# A nanobody against 4-carboxymuconolactone decarboxylase

The binder covers a largely helical surface of this bacterial 4-carboxymuconolactone decarboxylase, where aromatic and aliphatic side chains lie among glutamates, a threonine and a histidine. All structures and effects described here are computed, and none has been checked by experiment.

Target sequence: MPGRRQRTAQGDPFLAPFFETVIEHVWGGVWNRPGLDLKYRSLVVVSVLAATGHNQELKTHLRGALNLGWTVDELREALLQVGAYAGFSAAHEALDVLSEIVTPG

Starting nanobody: QVKLEESGGGSVQTGGSLRLTCAASGRLSDDYIVGWFRQAPGKEREFVSGIIWSGDVSGYADSVKGRFTISRDNAKNTVDLQMNSLKPEDTAIYYCAAIELEYVYRGYGAAEYWGQGTQVTVSS

Co-folded model of the target and the binder:
Amino acid sequence: MPGRRQRTAQGDPFLAPFFETVIEHVWGGVWNRPGLDLKYRSLVVVSVLAATGHNQELKTHLRGALNLGWTVDELREALLQVGAYAGFSAAHEALDVLSEIVTPG
Amino acid sequence: QVKLEESGGGSVQTGGSLRLTCAASGRLSDDYIVGWFRQAPGKEREFVSGIIWSGDVSGYADSVKGRFTISRDNAKNTVDLQMNSLKPEDTAIYYCAAIELEYVYRGYGAAEYWGQGTQVTVSS
């Protein structure tokens, strides 16, 4: 359903178990666990998004990683490392996203 | 742009009840999660409960399920946590937190906003 963020959980009981799981286990159970600081969680997320080709979300998370204190050089190294495991096509696309952030046109 | 302020903390006996309120001083869209985390002395902060701002879906940590109820009041821009059957292990500083729902599974999952905390003490 394009365009209606307000309707994600509201009015759709089919999706209610999904959003309950998101609240309890993803937000409550993963993101806000104390055992790994948000900075390092952001690097894991950047790596997964790059490897799976989710470049729109990747752009958001690369900006977030920079705000959390990762340098551009460190993120470039991380994306190269992703390429070593996930293939250089994925790395090239991810590096293009990072380049776009640091040289906006 | 959103500030969260907790109220309603205090001291009660085992078996007692308290109601916490989290007031937001900005506009949250309907697709935010607002919820509660708590931190006991010497322990790590843990999730307690959350609700999607529209009020349709809520979730609870196993340790509080059946005893705590989260609800929202959009007119007052608040989220309440009714805590019943309180136990000494519920003693903690309770923090209100909020995040845009989509960020949890598509974006930045750490809470965007945190309150300053309110103390809950449950005595034997």
């Amino acid at each position: 359903m394009p365009g209606r963020r307000q309707r994600t959980a509201q009015g759709d009981p089919f999706l209610a178990p999904f959003f309950e799981t998101v609240i309890e286990h993803v937000w409550g159970g993963v993101w806000n666990r104390p055992g790994l600081d948000l900075k390092y969680r952001s690097l894991v997320v950047v790596s997964v998004l790059a490897a799976t080709g989710h470049n729109q979300e990747l752009k958001t998370h690369l900006r977030g990683a920079l705000n959390l204190g990762w340098t551009v050089d460190e993120l470039r190294e991380a994306l190269l490392q992703v390429g070593a495991y996930a293939g250089f096509s994925a790395a090239h696309e991810a590096l293009d996203v990072l380049s776009e952030i640091v040289t906006p046109g | 742009q959103v500030k969260l302020e907790e109220s309603g903390g205090g001291s009660v006996q085992t078996g007692g009840s308290l109601r916490l309120t989290c007031a937001a001083s900005g506009r949250l869209s309907d697709d935010y999660i607002v919820g509660w985390f708590r931190q006991a002395p010497g322990k790590e902060r843990e999730f307690v409960s959350g609700i999607i701002w529209s009020g349709d879906v809520s979730g609870y940590a196993d340790s509080v399920k059946g005893r705590f109820t989260i609800s929202r009041d959009n007119a007052k821009n608040t989220v309440d946590l009714q805590m019943n059957s309180l136990k000494p292990e519920d003693t903690a500083i309770y923090y209100c937190a909020a995040i845009e729902l989509e960020y949890v599974y598509r974006g930045y999952g750490a809470a965007e906003y945190w309150g300053q905390g309110t103390q809950v003490t449950v005595s034997s």

Numbering runs sequentially along each chain rather than following an antibody scheme. At the start, the binder's framework residues Phe37 and Phe47 and its CDR1 residue Ile33 meet target Trp27. CDR2 lies against target Phe19 and Ile23, while CDR3 reaches across to target Glu57 and His61. Each step alters the binder and is judged against the best design so far.

## CDR3 and the start of CDR2

Step 1 introduces p.Leu101Lys + p.Gly109Gln in CDR3, where Leu101 rests on target Phe19 and the Gly109 backbone hydrogen-bonds to target Trp27. The pair is expected to help and is carried forward. Lys101 still lies on Phe19, probably through its aliphatic stem, while Gln109 only grazes target Trp31. The pose shifts, and binder Asp30 and Glu44 gain hydrogen bonds to the backbone of target Ala9 and Leu38, respectively. The benefit may come from this repositioning, and neither substitution can be credited alone.

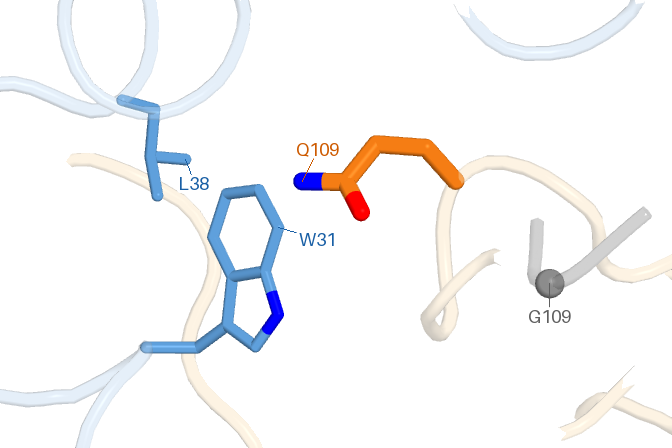
p.Gly109Gln near target Trp31 and Leu38, with the old binder laid onto the new pose, the old side chain gray, the new one orange and target residues blue. Only one of the repeated predictions is pictured each time, with dashes for its possible hydrogen bonds; the text counts only contacts that most of the models share.

Step 2 combines p.Gly50Pro + p.Lys101Arg. Gly50 in CDR2 skims target Ile23, and Lys101 leans on target Phe19. The combination is expected to hurt badly, and the binder has no reliable placement. Proline may distort the strand at position 50, although arginine could also be responsible.

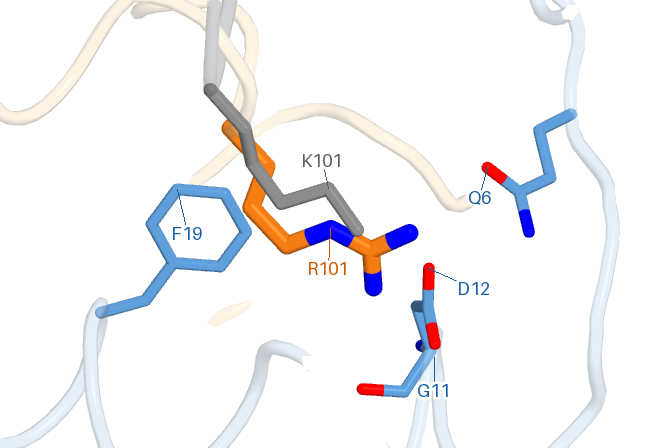
p.Lys101Arg with target Gln6, Gly11, Asp12 and Phe19.

In step 3, p.Gly50Tyr + p.Gln109Trp replaces residues that lightly touch target Ile23 and Trp31, respectively. This too is expected to hurt greatly, with no dependable pose. Either ring might crowd the interface. Both steps that alter Gly50 include another substitution, so its role remains uncertain.

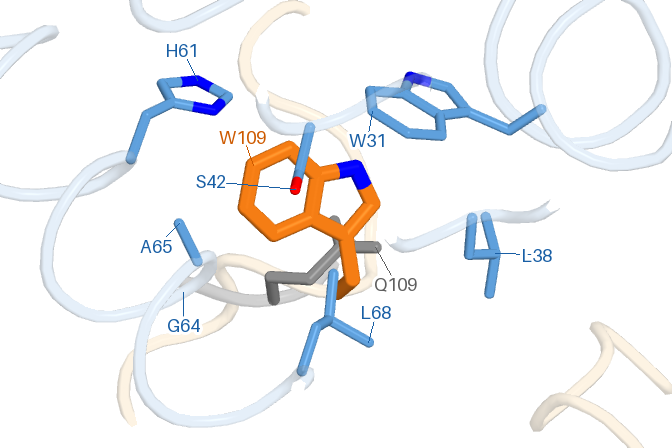
p.Gln109Trp among target Trp31, Leu38, His61 and Leu68.

Step 4, p.Tyr105Lys, replaces a CDR3 ring that sits against target Phe18. It is expected to make little difference and is not kept. The lysine forms a salt bridge with target Glu57 instead, which may offset the lost aromatic packing and the lost backbone hydrogen bond from binder Val104 to target Trp27.

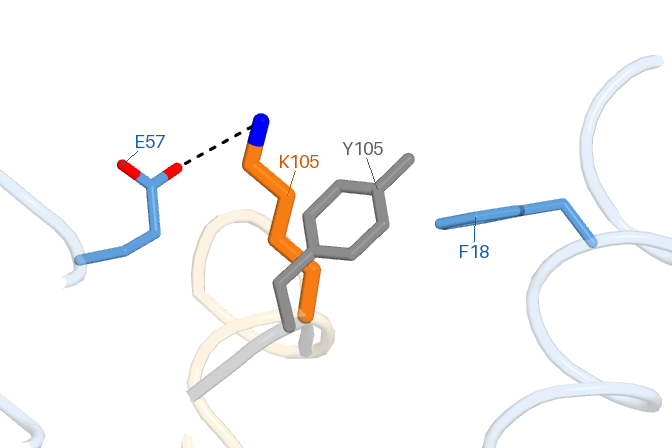
p.Tyr105Lys with target Phe18 and Glu57.

## The Glu24 and His61 sides

Step 5 makes p.Gly59Pro in CDR2, where the glycine just brushes target Ile23 and Glu24. It is expected to hurt severely, and no trustworthy pose emerges. Proline's ring adds bulk and restricts the backbone, plausibly disturbing the neighbouring hydrogen bond from the binder's Tyr60 backbone to Glu24.

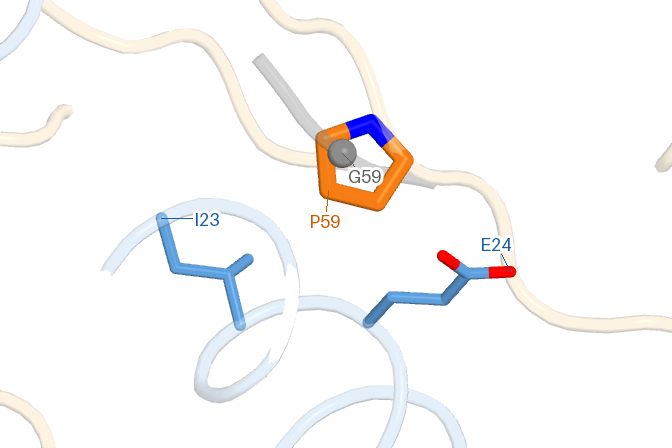
p.Gly59Pro beside target Ile23 and Glu24.

Step 6 applies p.Tyr103Asp + p.Arg106Tyr in CDR3. Tyr103 has no consistent partner, whereas Arg106 lies against target Glu57, Thr60 and His61 and hydrogen-bonds to the latter two. Together they are expected to help, giving a new best design so far. Tyr106 packs against target Leu49, Glu57 and His61, Asp103 lightly meets Thr60 and His61, and binder Gln109 gains a hydrogen bond to His61. Reaching the hydrophobic Leu49 may contribute, but the substitutions are not separated.

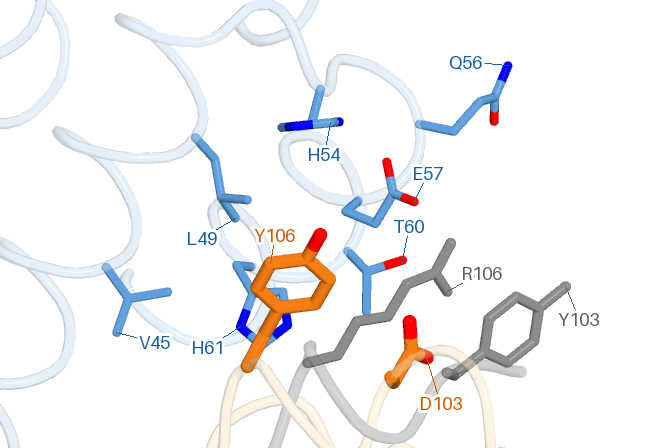
p.Tyr103Asp + p.Arg106Tyr near target Leu49, Glu57, Thr60 and His61.

Step 7, p.Gly59Ser, returns to the glycine at the edge of target Ile23 and Glu24. The serine is expected to hurt and is dropped. It touches both residues and hydrogen-bonds to the backbone of target Glu20, but the bond from binder Tyr60 to Glu24 disappears. Even a small side chain may push this strand out of position.

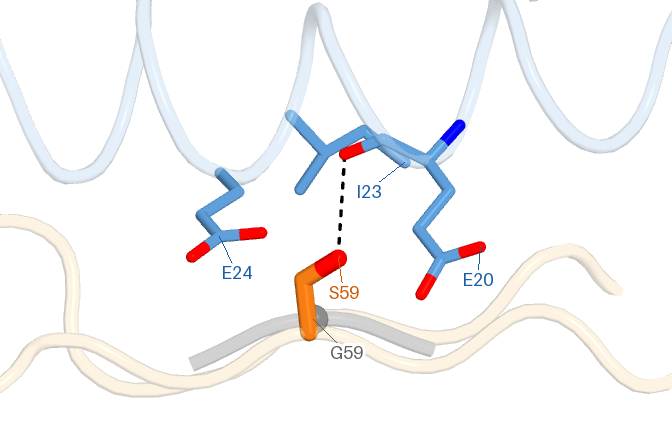
p.Gly59Ser with target Glu20, Ile23 and Glu24.

In step 8, p.Tyr105Phe + p.Ala110Ser alters CDR3 at Tyr105, now against target Phe18 and Val22, and Ala110, against target Thr60 and His61. No appreciable change is expected, so neither is retained. Phe105 keeps the same packing, suggesting that the hydroxyl is dispensable, while Ser110 touches only Thr60. The backbone of binder residues 105 and 107 bonds to His61, perhaps balancing the loss of Gln109's bond to it and Tyr106's contact with target Leu49.

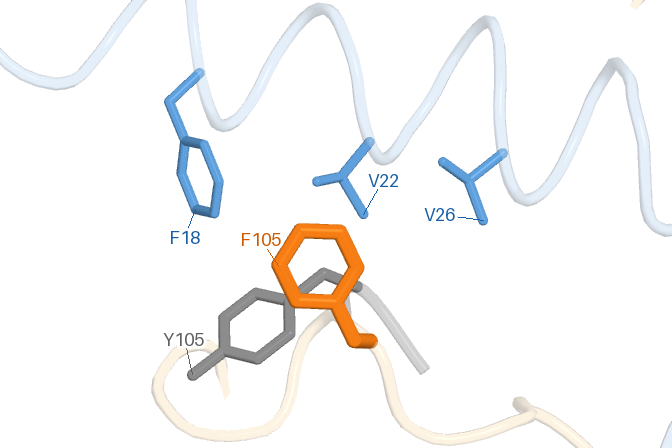
p.Tyr105Phe with target Phe18, Val22 and Val26.

## CDR1 and the CDR2 edge

Step 9 brings p.Arg27Gln + p.Asp31Asn to CDR1. Binder Arg27 makes no steady contact, and Asp31 forms a salt bridge with target Arg7. The expected effect is neutral, and the pair is set aside. Neither new residue holds a target contact, so this bridge to a loop near the target's N-terminus seems to contribute little.

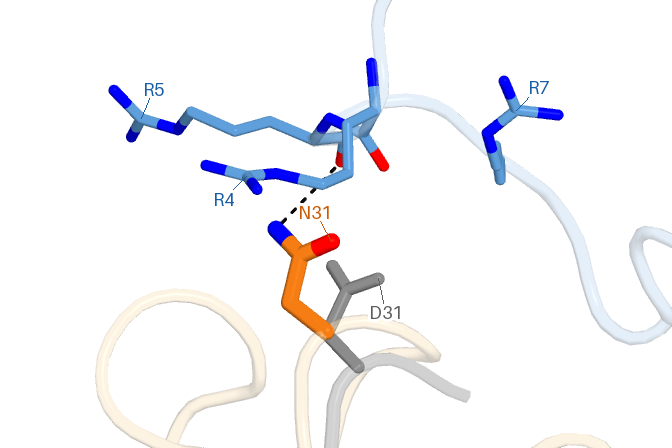
p.Asp31Asn near target Arg4, Arg5 and Arg7.

Step 10 is p.Gly59Asn, again where glycine skirts target Ile23 and Glu24. Asparagine is expected to hurt. It packs against both and hydrogen-bonds to Glu24 and the target's Glu20 backbone, yet binder Tyr60 again loses its bond to Glu24. Taken with proline and serine, this suggests that close backbone approach matters more here than added side-chain contacts.

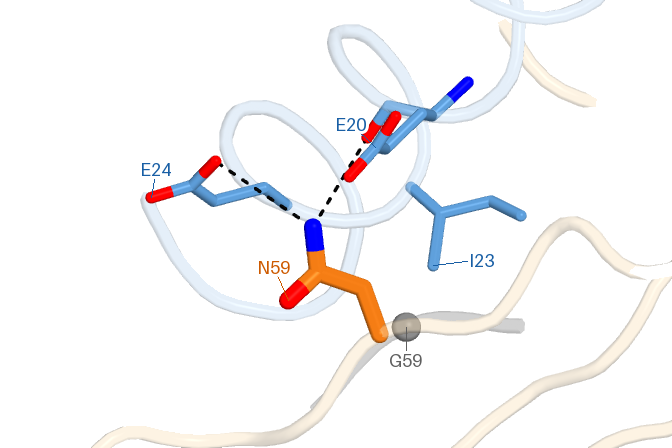
p.Gly59Asn with target Glu20, Ile23 and Glu24.

## CDR3 between the tryptophans and Glu57

Step 11 pairs p.Asp103Leu + p.Tyr108Arg. Asp103 grazes target Thr60 and His61, while Tyr108 nestles against target Trp27 and Trp31. The pair is expected to hurt heavily and leaves the binding position unresolved. Exchanging a well-packed ring for a flexible, charged chain is a plausible cause, though the leucine cannot be ruled out.

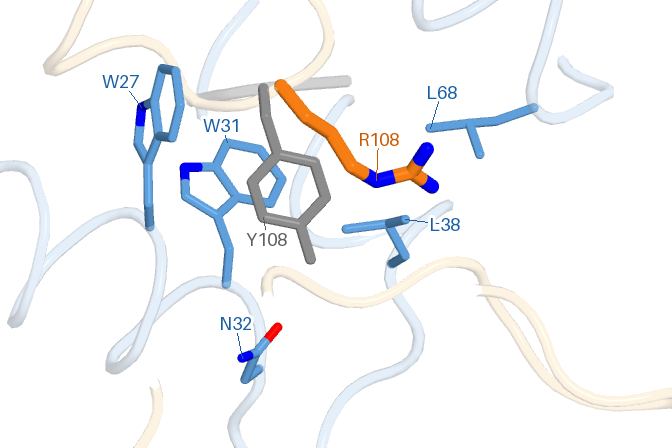
p.Tyr108Arg with target Trp27, Trp31, Leu38 and Leu68.

Step 12, p.Asp103Gln, alters only the aspartate bordering target Thr60 and His61. It is expected to leave things much as they are, and aspartate stays. Glutamine hydrogen-bonds to both residues and reaches target Glu57. Such bonds may simply replace those made with water, and the negative charge appears unnecessary.

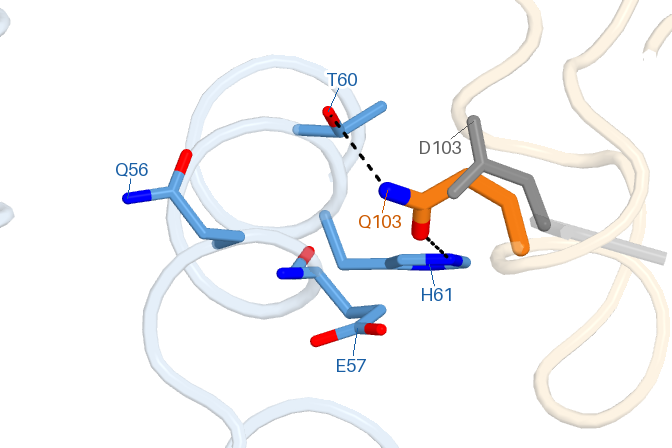
p.Asp103Gln with target Gln56, Glu57, Thr60 and His61.

Step 13 makes p.Val104Ala. The valine contacts target Phe19, Val22 and Trp27, and its backbone hydrogen-bonds to Trp27. This substitution is expected to help and joins the best design so far. Alanine keeps only the packing and bond with Trp27, while the backbone of binder Asp103 gains a bond to target His61. The smaller side chain probably lets the loop settle more comfortably.

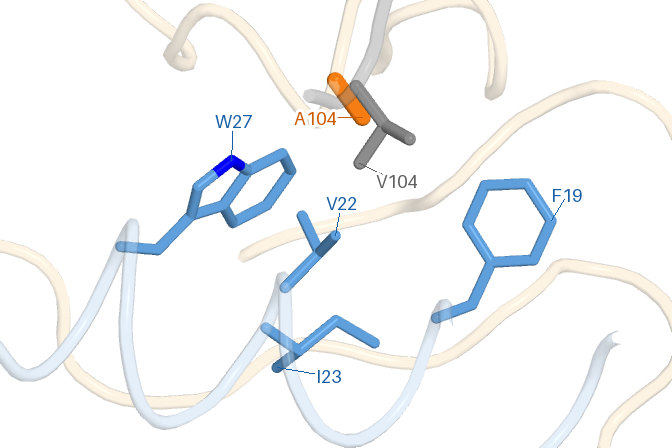
p.Val104Ala with target Phe19, Val22, Ile23 and Trp27.

In step 14, p.Asp30Asn + p.Tyr106Ser replaces a CDR1 residue touching target Ala9 and the ring against target Leu49, Glu57 and His61. The result is expected to be about even and is not adopted. Asn30 bonds to the backbone of target Thr8. Ser106 gives up Leu49 but touches Glu57 and target Thr60, and bonds to His61 through its backbone. Gains and losses may cancel, and a ring at 106 does not seem essential.

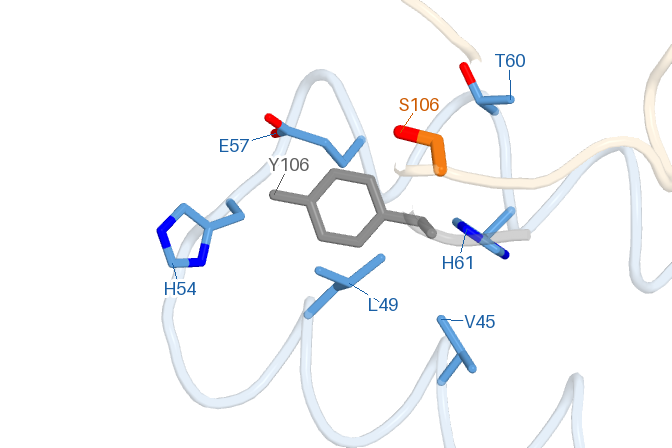
p.Tyr106Ser near target Leu49, Glu57, Thr60 and His61.

Step 15 introduces p.Tyr105Ile + p.Tyr106Pro. Tyr105 lies on target Phe18 and Val22, and Tyr106 on target Leu49, Glu57 and His61. The pair is expected to help and is kept. Ile105 packs against target Phe18 and Phe19. Pro106 retains the tyrosine's partners, adds target Val45 and makes a backbone hydrogen bond to target Trp31. Compact nonpolar residues may fit this hydrophobic patch more closely, and proline may stiffen the loop, but their separate contributions are unknown.

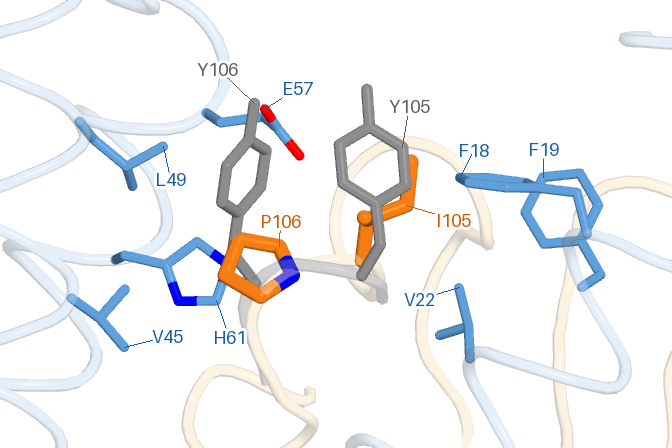
p.Tyr105Ile + p.Tyr106Pro among target Phe18, Phe19, Val45, Leu49, Glu57 and His61.

Step 16, p.Ala104Val, restores valine where alanine packs against and hydrogen-bonds to target Trp27. The reversal is expected to hurt and is discarded. Valine now lies against target Glu57 and Thr60 instead, while binder Phe37 loses Trp27 and binder Tyr60 loses its bond to target Glu24. As in step 13, the branched side chain seems to fit less well, here apparently displacing the loop.

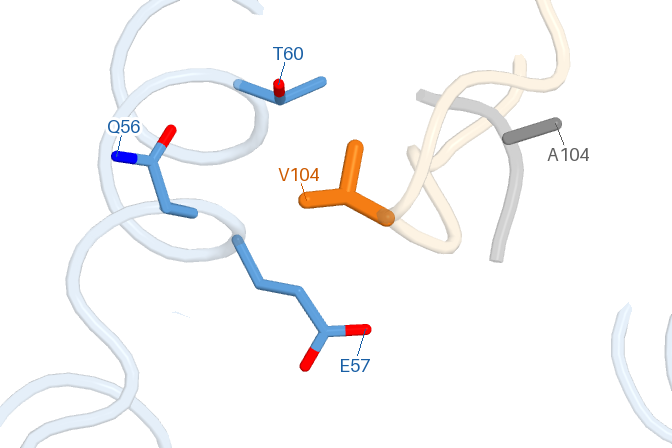
p.Ala104Val near target Gln56, Glu57 and Thr60, with the old binder laid onto the new pose.

## The whole interface

The best design overall comes from step 15 and carries p.Leu101Lys + p.Tyr103Asp + p.Val104Ala + p.Tyr105Ile + p.Arg106Pro + p.Gly109Gln, all in CDR3. It is predicted to be far better than the start, with a confidently modelled interface.

Final nanobody: QVKLEESGGGSVQTGGSLRLTCAASGRLSDDYIVGWFRQAPGKEREFVSGIIWSGDVSGYADSVKGRFTISRDNAKNTVDLQMNSLKPEDTAIYYCAAIEKEDAIPGYQAAEYWGQGTQVTVSS

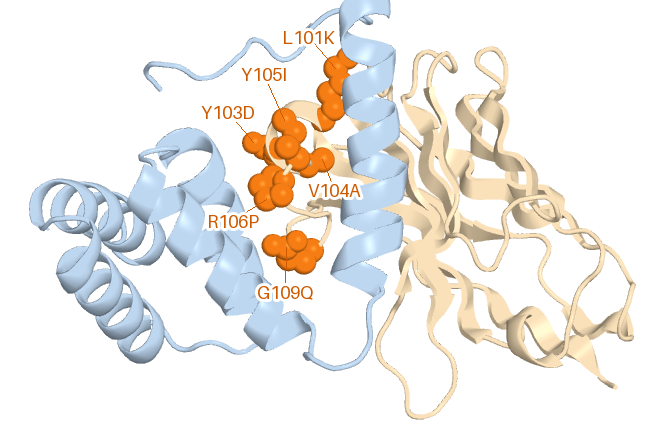
The final complex, with the target pale blue, the binder pale orange and side chains that differ from the start as orange spheres.

The predictions favor nonpolar cover for target Trp27, supplied by binder Ile33, Phe37, Phe47, Ile99, Ala104 and Tyr108. Target Phe18 and Phe19 suit hydrocarbon surfaces such as Ile105 and the stem of Lys101, while Pro106 reaches target Val45 and Leu49. Around target Thr60 and His61, polar binder residues fit: aspartate or glutamine at 103, and Gln109, which hydrogen-bonds to His61.

They also favor leaving room, with glycine at binder position 59 so that the Tyr60 backbone can reach target Glu24, and alanine at 104. Side chains at 59 and valine at 104 are best avoided. Keeping Gly50 and Tyr108, and avoiding tryptophan at 109, is prudent, although that evidence comes only from paired substitutions. Extra hydrogen bonds or salt bridges do not by themselves bring a predicted gain on this surface.